The surface this binder covers is mostly helical, with aromatic and aliphatic side chains bordered by charged ones. It belongs to a bacterial acyl-CoA dehydrogenase/oxidase C-terminal domain-containing protein.

Target sequence: MEIAAVAKCAEMVGGMQAAFERTVAYAKERRQFGKPIGSFQAVQHHCANMVVDVDGARFLTYQAAWKIAKDLPAAVEASMAKAWTSEAARKVTTLAHQIHGAISFCEENDIHLYYRKAKAGETAFGDGSYHLERLADALGL

Starting binder, an 89-residue minibinder: SLKKERKKMIKEQKEFAKSMYKFIKKFRKKYGYISKLMKKVLKLIDKLLSFDDSDDEEELDEFEEEYDIFEKGARSFMFEFLVFYLKNN

Co-folded model of the target and the binder:
Amino acid sequence: MEIAAVAKCAEMVGGMQAAFERTVAYAKERRQFGKPIGSFQAVQHHCANMVVDVDGARFLTYQAAWKIAKDLPAAVEASMAKAWTSEAARKVTTLAHQIHGAISFCEENDIHLYYRKAKAGETAFGDGSYHLERLADALGL
Amino acid sequence: SLKKERKKMIKEQKEFAKSMYKFIKKFRKKYGYISKLMKKVLKLIDKLLSFDDSDDEEELDEFEEEYDIFEKGARSFMFEFLVFYLKNN
Repeated sequence: MEIAAVAKCAEMVGGMQAAFERTVAYAKERRQFGKPIGSFQAVQHHCANMVVDVDGARFLTYQAAWKIAKDLPAAVEASMAKAWTSEAARKVTTLAHQIHGAISFCEENDIHLYYRKAKAGETAFGDGSYHLERLADALGL
Repeated sequence: SLKKERKKMIKEQKEFAKSMYKFIKKFRKKYGYISKLMKKVLKLIDKLLSFDDSDDEEELDEFEEEYDIFEKGARSFMFEFLVFYLKNN
């Protein structure tokens, strides 16, 4: 369970990073009102939020993976990683979809596939609620 | 050697503490989040990072004891972060 959950987290972090990078590239190239949409504060704010989401998921996933590699108890770290990563993947892919706008449904733009993958990853090996309950039990809350 | 393995583990533990410090800074800057537990963990990180490389077994023992205190506090803090993060969609 722990190894599989952390492996899924690593996959989801990779997916979030890819969706984020595609979104930044799109924001630099897509123009509205005579300038790149990445120059508007709303888009910059969304990208800044995505950075924190991805960084938190990566940080927690790395710690859980490191403990597993050292053969240390990792149940708490694995559940924290999966709970954060599941929420982060949903947020990142939702924001990516919003920035891409209507083009996100066109056949040449596959950003919506990242959202579908995030939903599948969210439910695999326990969702966020499942891991929050496990964390409460493990921490005596 | 055993001492060499201990020093390698300590190096990795210091890198984790550095990573946590960097993440706390980003999170605090973004959300304006400050708590007593966050301040405690930051002080523990500062102490861990103040240890020099050493061949002295007593200093290695001292680092390992301080890291255990840090890890317990850090675990509680990461859970506090998680709860905050999930509530602030």

All structures and outcomes here come from a model, so they are plausible predictions that nobody has measured. Each trial changes the binder and is compared with the incumbent, the best design so far.

Trial 1 combines S19D and L82W. Binder Ser19, in helix 1, rests on target Phe59, while Leu82, in helix 3, sits against target Met80, Ala83, Trp84 and Leu132. With these changes, predicted binding appears greatly diminished. The model finds no reliable placement for the binder. A carboxylate beside a ring or an oversized indole in a snug site could each be responsible.

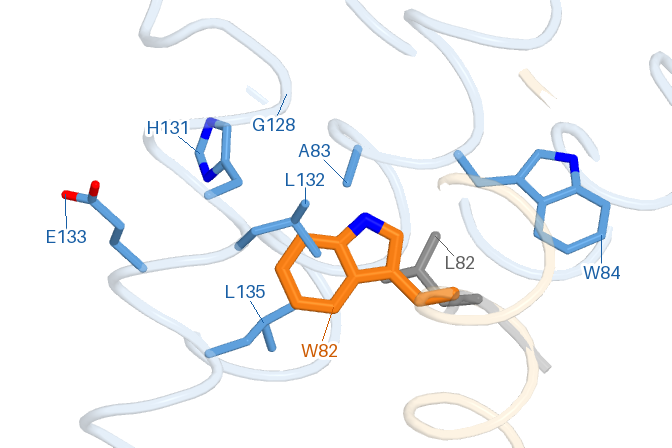
L82W laid onto the earlier pose near target Ala83, Trp84 and Leu132, with the old side chain gray, the new one orange and target residues blue. Throughout, dashed lines are the polar contacts of just the one model drawn; the text follows the consensus of the predictions, so the two can differ.

Trial 2 is S76L, at a helix 3 serine with no lasting target contact. After this change, the binder is predicted to bind more tightly. Leu76 reaches target Leu139, and binder Phe79 adds target Leu132 and Ala136, although binder Leu82 loses target Met80. The leucine probably extends the hydrophobic seal, and it is carried forward.

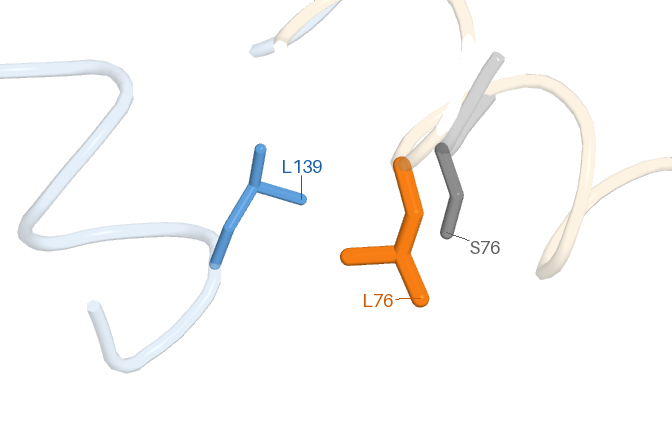
S76L beside target Leu139.

Trial 3 makes Q13A, K26I and R75M. Binder Gln13 grazes target Trp66, and Lys26 pairs with target Asp55. Binder Arg75 lies on target Val76 and pairs with Glu77, close to the like-charged Lys67. With all three changes, the complex is predicted to form far less readily. No convincing pose emerges, perhaps because two salt bridges go at once.

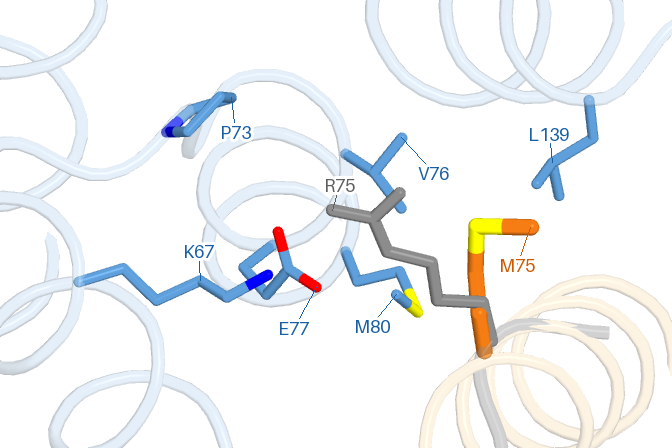
R75M laid onto the earlier pose near target Lys67, Val76 and Glu77.

Trial 4 is V83I, where the binder's valine just brushes target Leu132. In silico, this should lower the predicted affinity. Isoleucine makes no better contact, and binder Phe79 loses target Leu132 and Ala136. The extra carbon may nudge helix 3 out of its close fit.

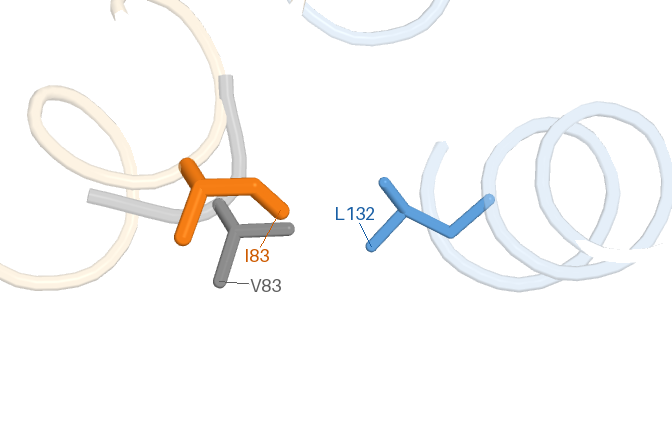
V83I beside target Leu132.

Trial 5 is N88K, near the binder's C terminus, where the asparagine skims target Lys91. In this variant, the modelled hold on the target is about unchanged. Lysine is equally distant, presumably leaving its charge in solvent. The incumbent stays.

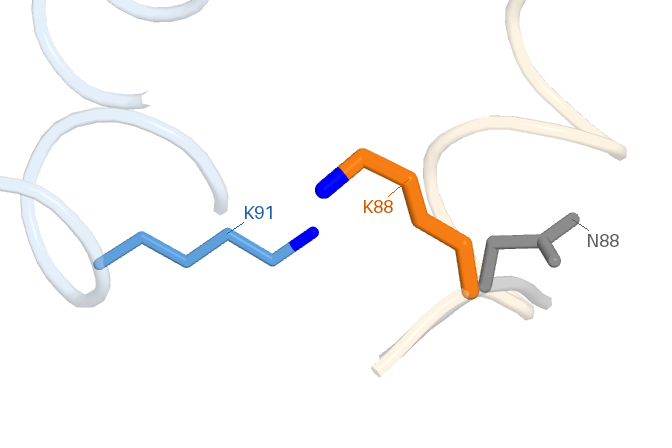
N88K beside target Lys91.

Trial 6 is Y85M. Binder Tyr85 hydrogen-bonds to target Asp53 and also lies against Trp84, Glu87 and Lys91. The change is predicted to be highly unfavorable for binding. The binder has no dependable pose, plausibly because methionine offers neither the flat ring nor the hydroxyl at its tip.

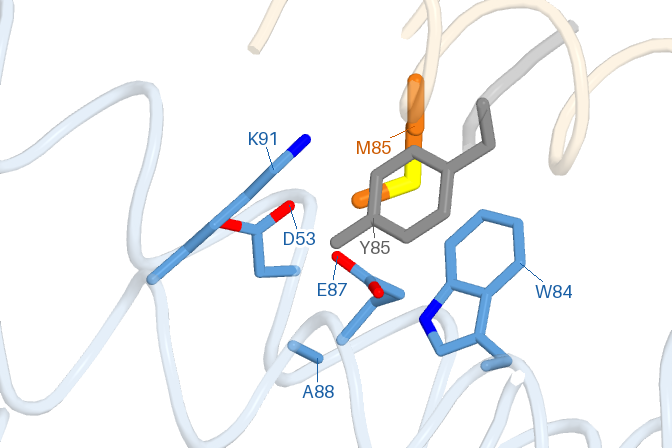
Y85M among target Asp53, Trp84, Glu87 and Lys91.

Trial 7 pairs Q13Y with R75E, replacing the glutamine that grazes target Trp66 and the arginine that bridges to target Glu77. In their presence, modelled binding appears sharply diminished. The placement is uncertain. Glutamate would face another acid, and both replacements of binder Arg75 remove its salt bridge, but both also come with a Gln13 change.

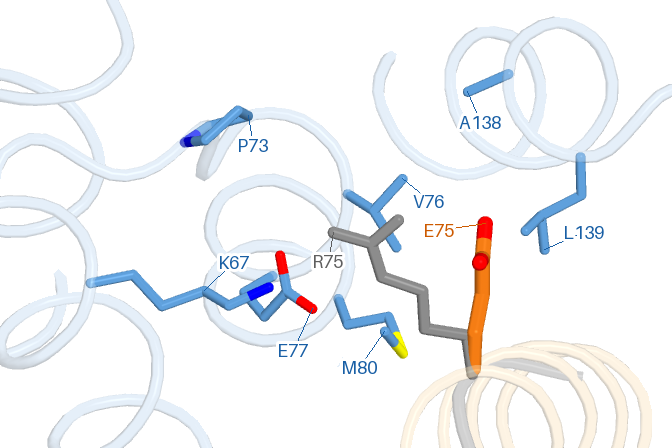
R75E laid onto the earlier pose near target Lys67, Val76 and Glu77.

Trial 8 makes M9R and F27W in helix 1. Binder Met9 lies on target Trp66 and Lys70, and Phe27 on target Trp84. After these changes, the binder is expected to bind far more loosely. It settles into no clear pose. Arginine may repel target Lys70, or tryptophan may crowd target Trp84.

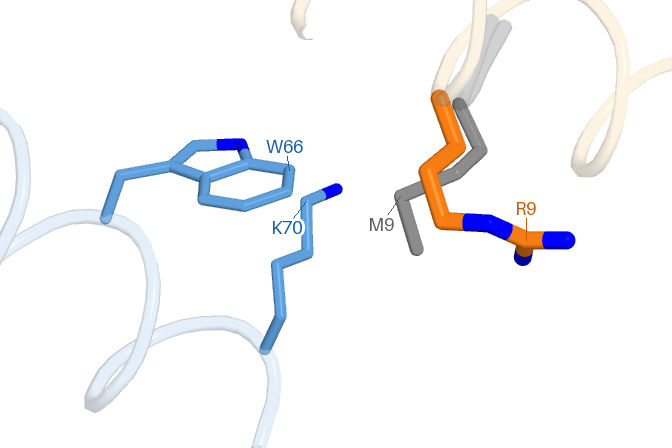
M9R beside target Trp66 and Lys70.

Trial 9 combines F27Y, E66A and Y85L. Binder Phe27 meets target Trp84, binder Glu66 has no regular target partner, and binder Tyr85 reaches target Asp53 across Trp84. If the binder takes all three, the complex is expected to form much less readily. No trustworthy pose results. Losing the tyrosine could be enough, given Y85M.

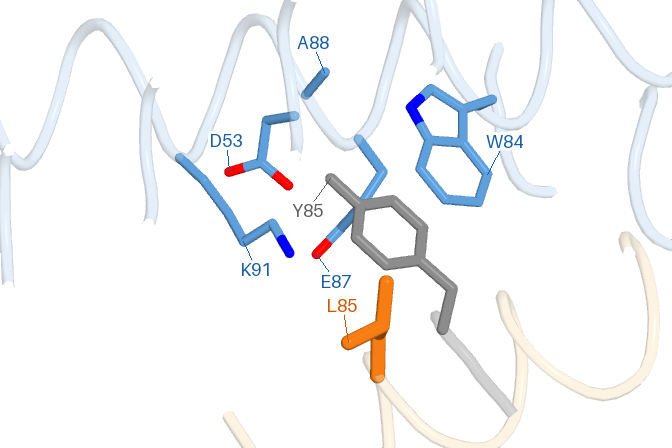
Y85L among target Asp53, Trp84, Glu87 and Lys91.

Trial 10 is Y85H, at the same tyrosine bonded to target Asp53. In silico, it should lower the predicted affinity substantially. Histidine keeps target Glu87 and hydrogen-bonds to Lys91, but loses Asp53 and Trp84. Binder Phe81 takes up contact with target Trp84 as binder Phe27 lets go. A polar ring evidently is not enough, and tyrosine's reach probably matters.

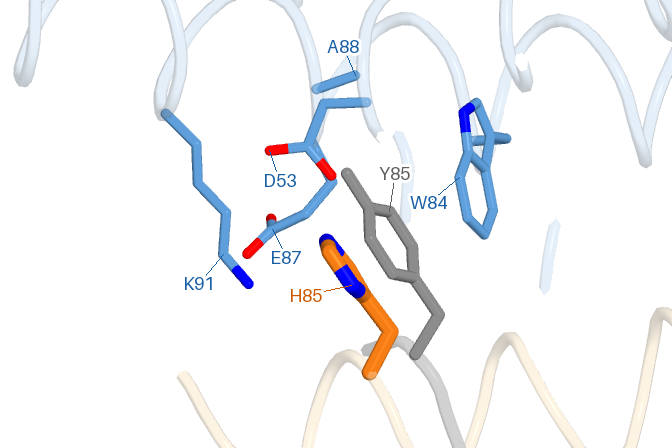
Y85H among target Asp53, Trp84, Glu87 and Lys91.

Trial 11 makes E71A and F79L in helix 3. Binder Glu71 pairs with target Lys67, near the like-charged Glu77, and binder Phe79 nestles among target Leu132, Leu135, Ala136, Leu139 and Leu141. In this variant, the predicted hold is much weaker. The model cannot place the binder with confidence. The lost salt bridge, an underfilled hydrophobic patch or both may explain it.

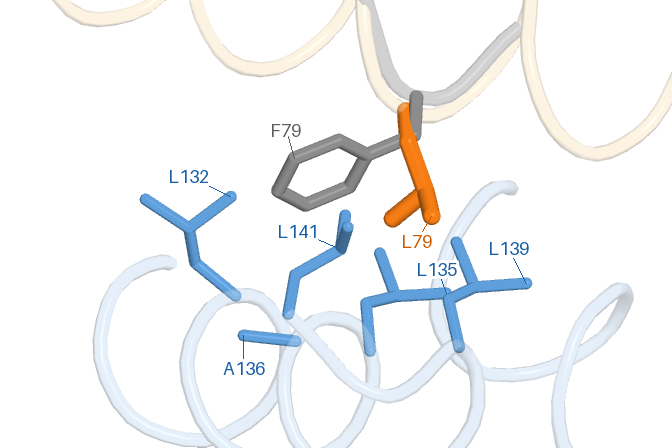
F79L laid onto the earlier pose among target Leu132, Leu135, Leu139 and Leu141.

Trial 12 combines Y31R and L86I. Binder Tyr31 only brushes target Asp53 and Lys91, while Leu86 contacts target Glu87 and Leu132. The pair is predicted to be favorable for binding. Arg31 hydrogen-bonds to target Asn49 and forms a salt bridge with Asp53, despite nearby Lys91, while Ile86 keeps Glu87 but drops Leu132. Binder Lys26 and Phe81 pick up target Val52 and Trp84 respectively, and binder Ser19 leaves target Phe59. The new polar bonds are an appealing explanation, though neither change is tested alone. Both are carried forward.

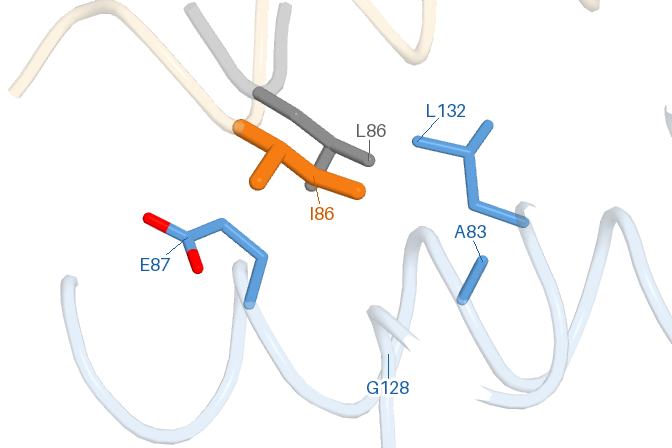
L86I near target Ala83, Glu87, Gly128 and Leu132.

Trial 13 makes F16E and K26L. Binder Phe16 covers target Phe59 and Gln63, and binder Lys26 touches target Val52 while pairing with Asp55. With these present, computed binding appears greatly diminished. There is no reliable pose, perhaps because a charge now faces an aromatic surface while a hydrocarbon faces an acid.

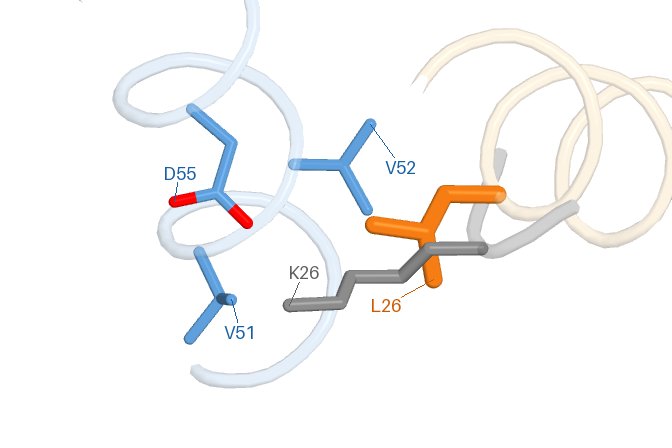
K26L laid onto the earlier pose near target Val51, Val52 and Asp55.

Trial 14 is Y67F, at a helix 3 tyrosine that hardly reaches target Gln63. After this change, the binder is predicted to bind far more loosely. Phenylalanine makes no lasting target contact, and binder Ser19 regains target Phe59. These contacts do not explain so large an effect from one hydroxyl.

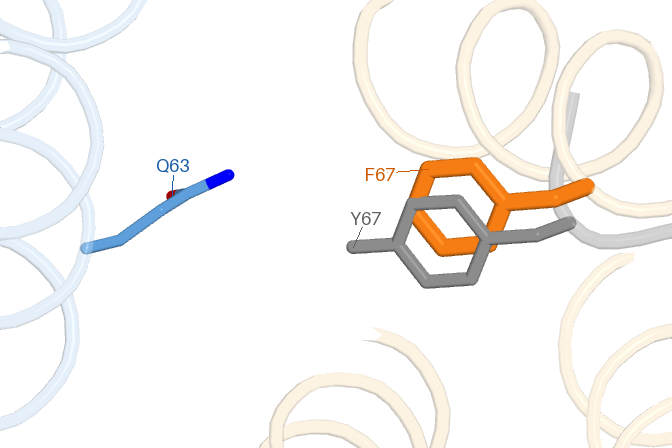
Y67F beside target Gln63.

Trial 15 pairs K26R with F79L, altering the lysine bridged to target Asp55 and the ring among the target's C-terminal leucines. With both, the complex is predicted to form far less readily. The pose is unresolved. Since arginine keeps the charge, suspicion falls on the smaller residue at 79, although arginine's shape could also matter.

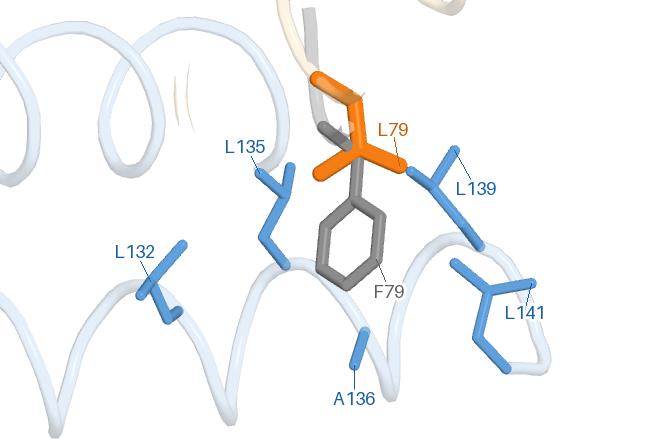
F79L among target Leu132, Leu135, Ala136, Leu139 and Leu141.

Trial 16 combines F16S, F27Y and Y85N. Binder Phe16 covers target Phe59 and Gln63, Phe27 meets target Val52 and Trp84, and Tyr85 spans target Asp53, Trp84 and Lys91. In silico, the set should cut the predicted affinity sharply. No credible pose remains, probably because two interface rings give way to small polar groups.

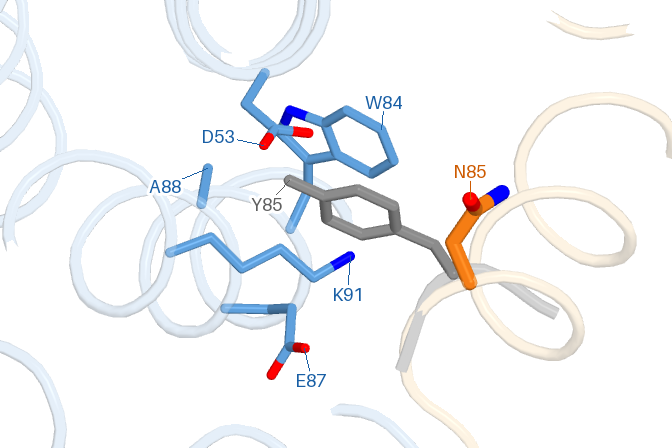
Y85N among target Asp53, Trp84, Glu87 and Lys91.

Trial 17 makes E71K and L82M. Binder Glu71 pairs with target Lys67, and Leu82 fits against target Ala83 and Trp84. In this variant, the computed hold is far weaker. The binder lacks a settled position. Charge reversal would set lysine against lysine, and flexible methionine may fit less well than leucine, but the effects cannot be separated.

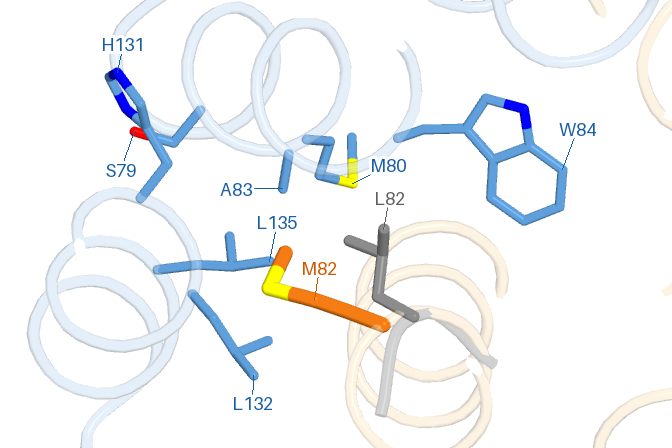
L82M laid onto the earlier pose near target Met80, Ala83 and Trp84.

Trial 18 combines F16D and F79M, replacing the binder's rings on target Phe59 and on the leucine cluster around target Leu135. Together they are predicted to be strongly unfavorable for binding. The model offers no firm placement. As with other replacements at these positions, lost aromatic packing is a reasonable guess.

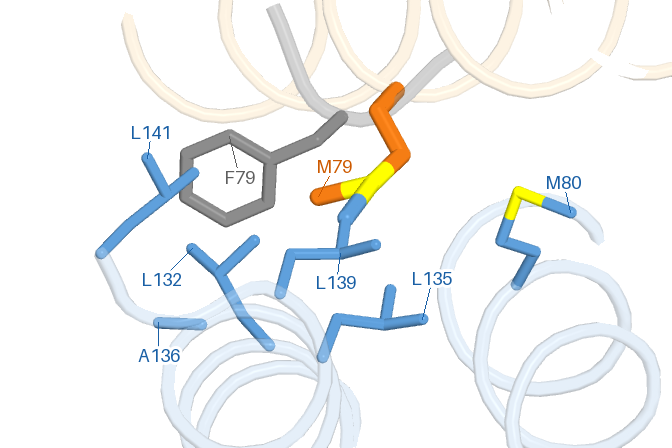
F79M among target Leu132, Leu135, Leu139 and Leu141.

Trial 19 makes F27Y, F81A and N88Q. Binder Phe27 touches target Val52 and Trp84, Phe81 also leans on that tryptophan, and Asn88 has a backbone hydrogen bond to target Lys91. In their presence, predicted binding appears enhanced. Tyr27 keeps only Trp84, Ala81 barely reaches it, and Gln88 leaves the target. Elsewhere, binder Lys30 pairs with target Asp53, Arg75 reaches target Met80 and Ser19 returns to target Phe59, while Lys26 loses target Val52. Removing a ring may let the helices settle closer, though no single change can be credited. The earlier F27Y variants probably suffered from losing Tyr85. All three changes are kept.

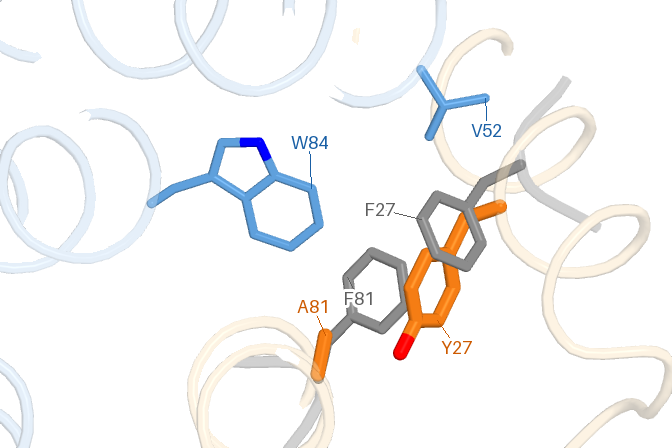
F27Y and F81A near target Val52 and Trp84.

That design is the overall best, carrying F27Y, Y31R, S76L, F81A, L86I and N88Q. It is predicted to bind far better than the start, with a confidently modelled interface.

Final sequence: SLKKERKKMIKEQKEFAKSMYKFIKKYRKKRGYISKLMKKVLKLIDKLLSFDDSDDEEELDEFEEEYDIFEKGARLFMFEALVFYIKQN

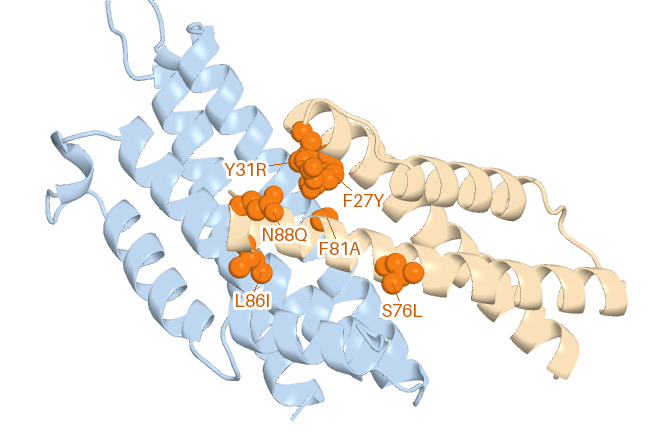
The final complex, with the target pale blue, the binder pale orange and side chains that differ from the start as orange spheres.

For this target, the predictions favor a hydrophobic face built from binder helices 1 and 3. The clearest requirement is tyrosine at binder position 85, lying on target Trp84 and reaching Asp53. Single changes also support leucine at 76 by the target's C-terminal leucines, valine over isoleucine at 83 and, for unclear reasons, tyrosine at 67. Combined changes suggest keeping binder Phe16 on target Phe59, Phe79 in the leucine cluster and Leu82 against target Ala83 and Trp84. Binder Phe23 and Met78 also sit in this core but go untested.

Around the edge, the models favor complementary charges: binder Glu12, Lys26, Lys30, Glu71 and Arg75 opposite target Lys70, Asp55, Asp53, Lys67 and Glu77, respectively. Binder position 88 looks tolerant, and 81 can be small, at least alongside Tyr27. The predictions argue against shrinking the anchoring rings, putting acids on target Phe59, adding bulk at snug sites, and removing or reversing the paired charges.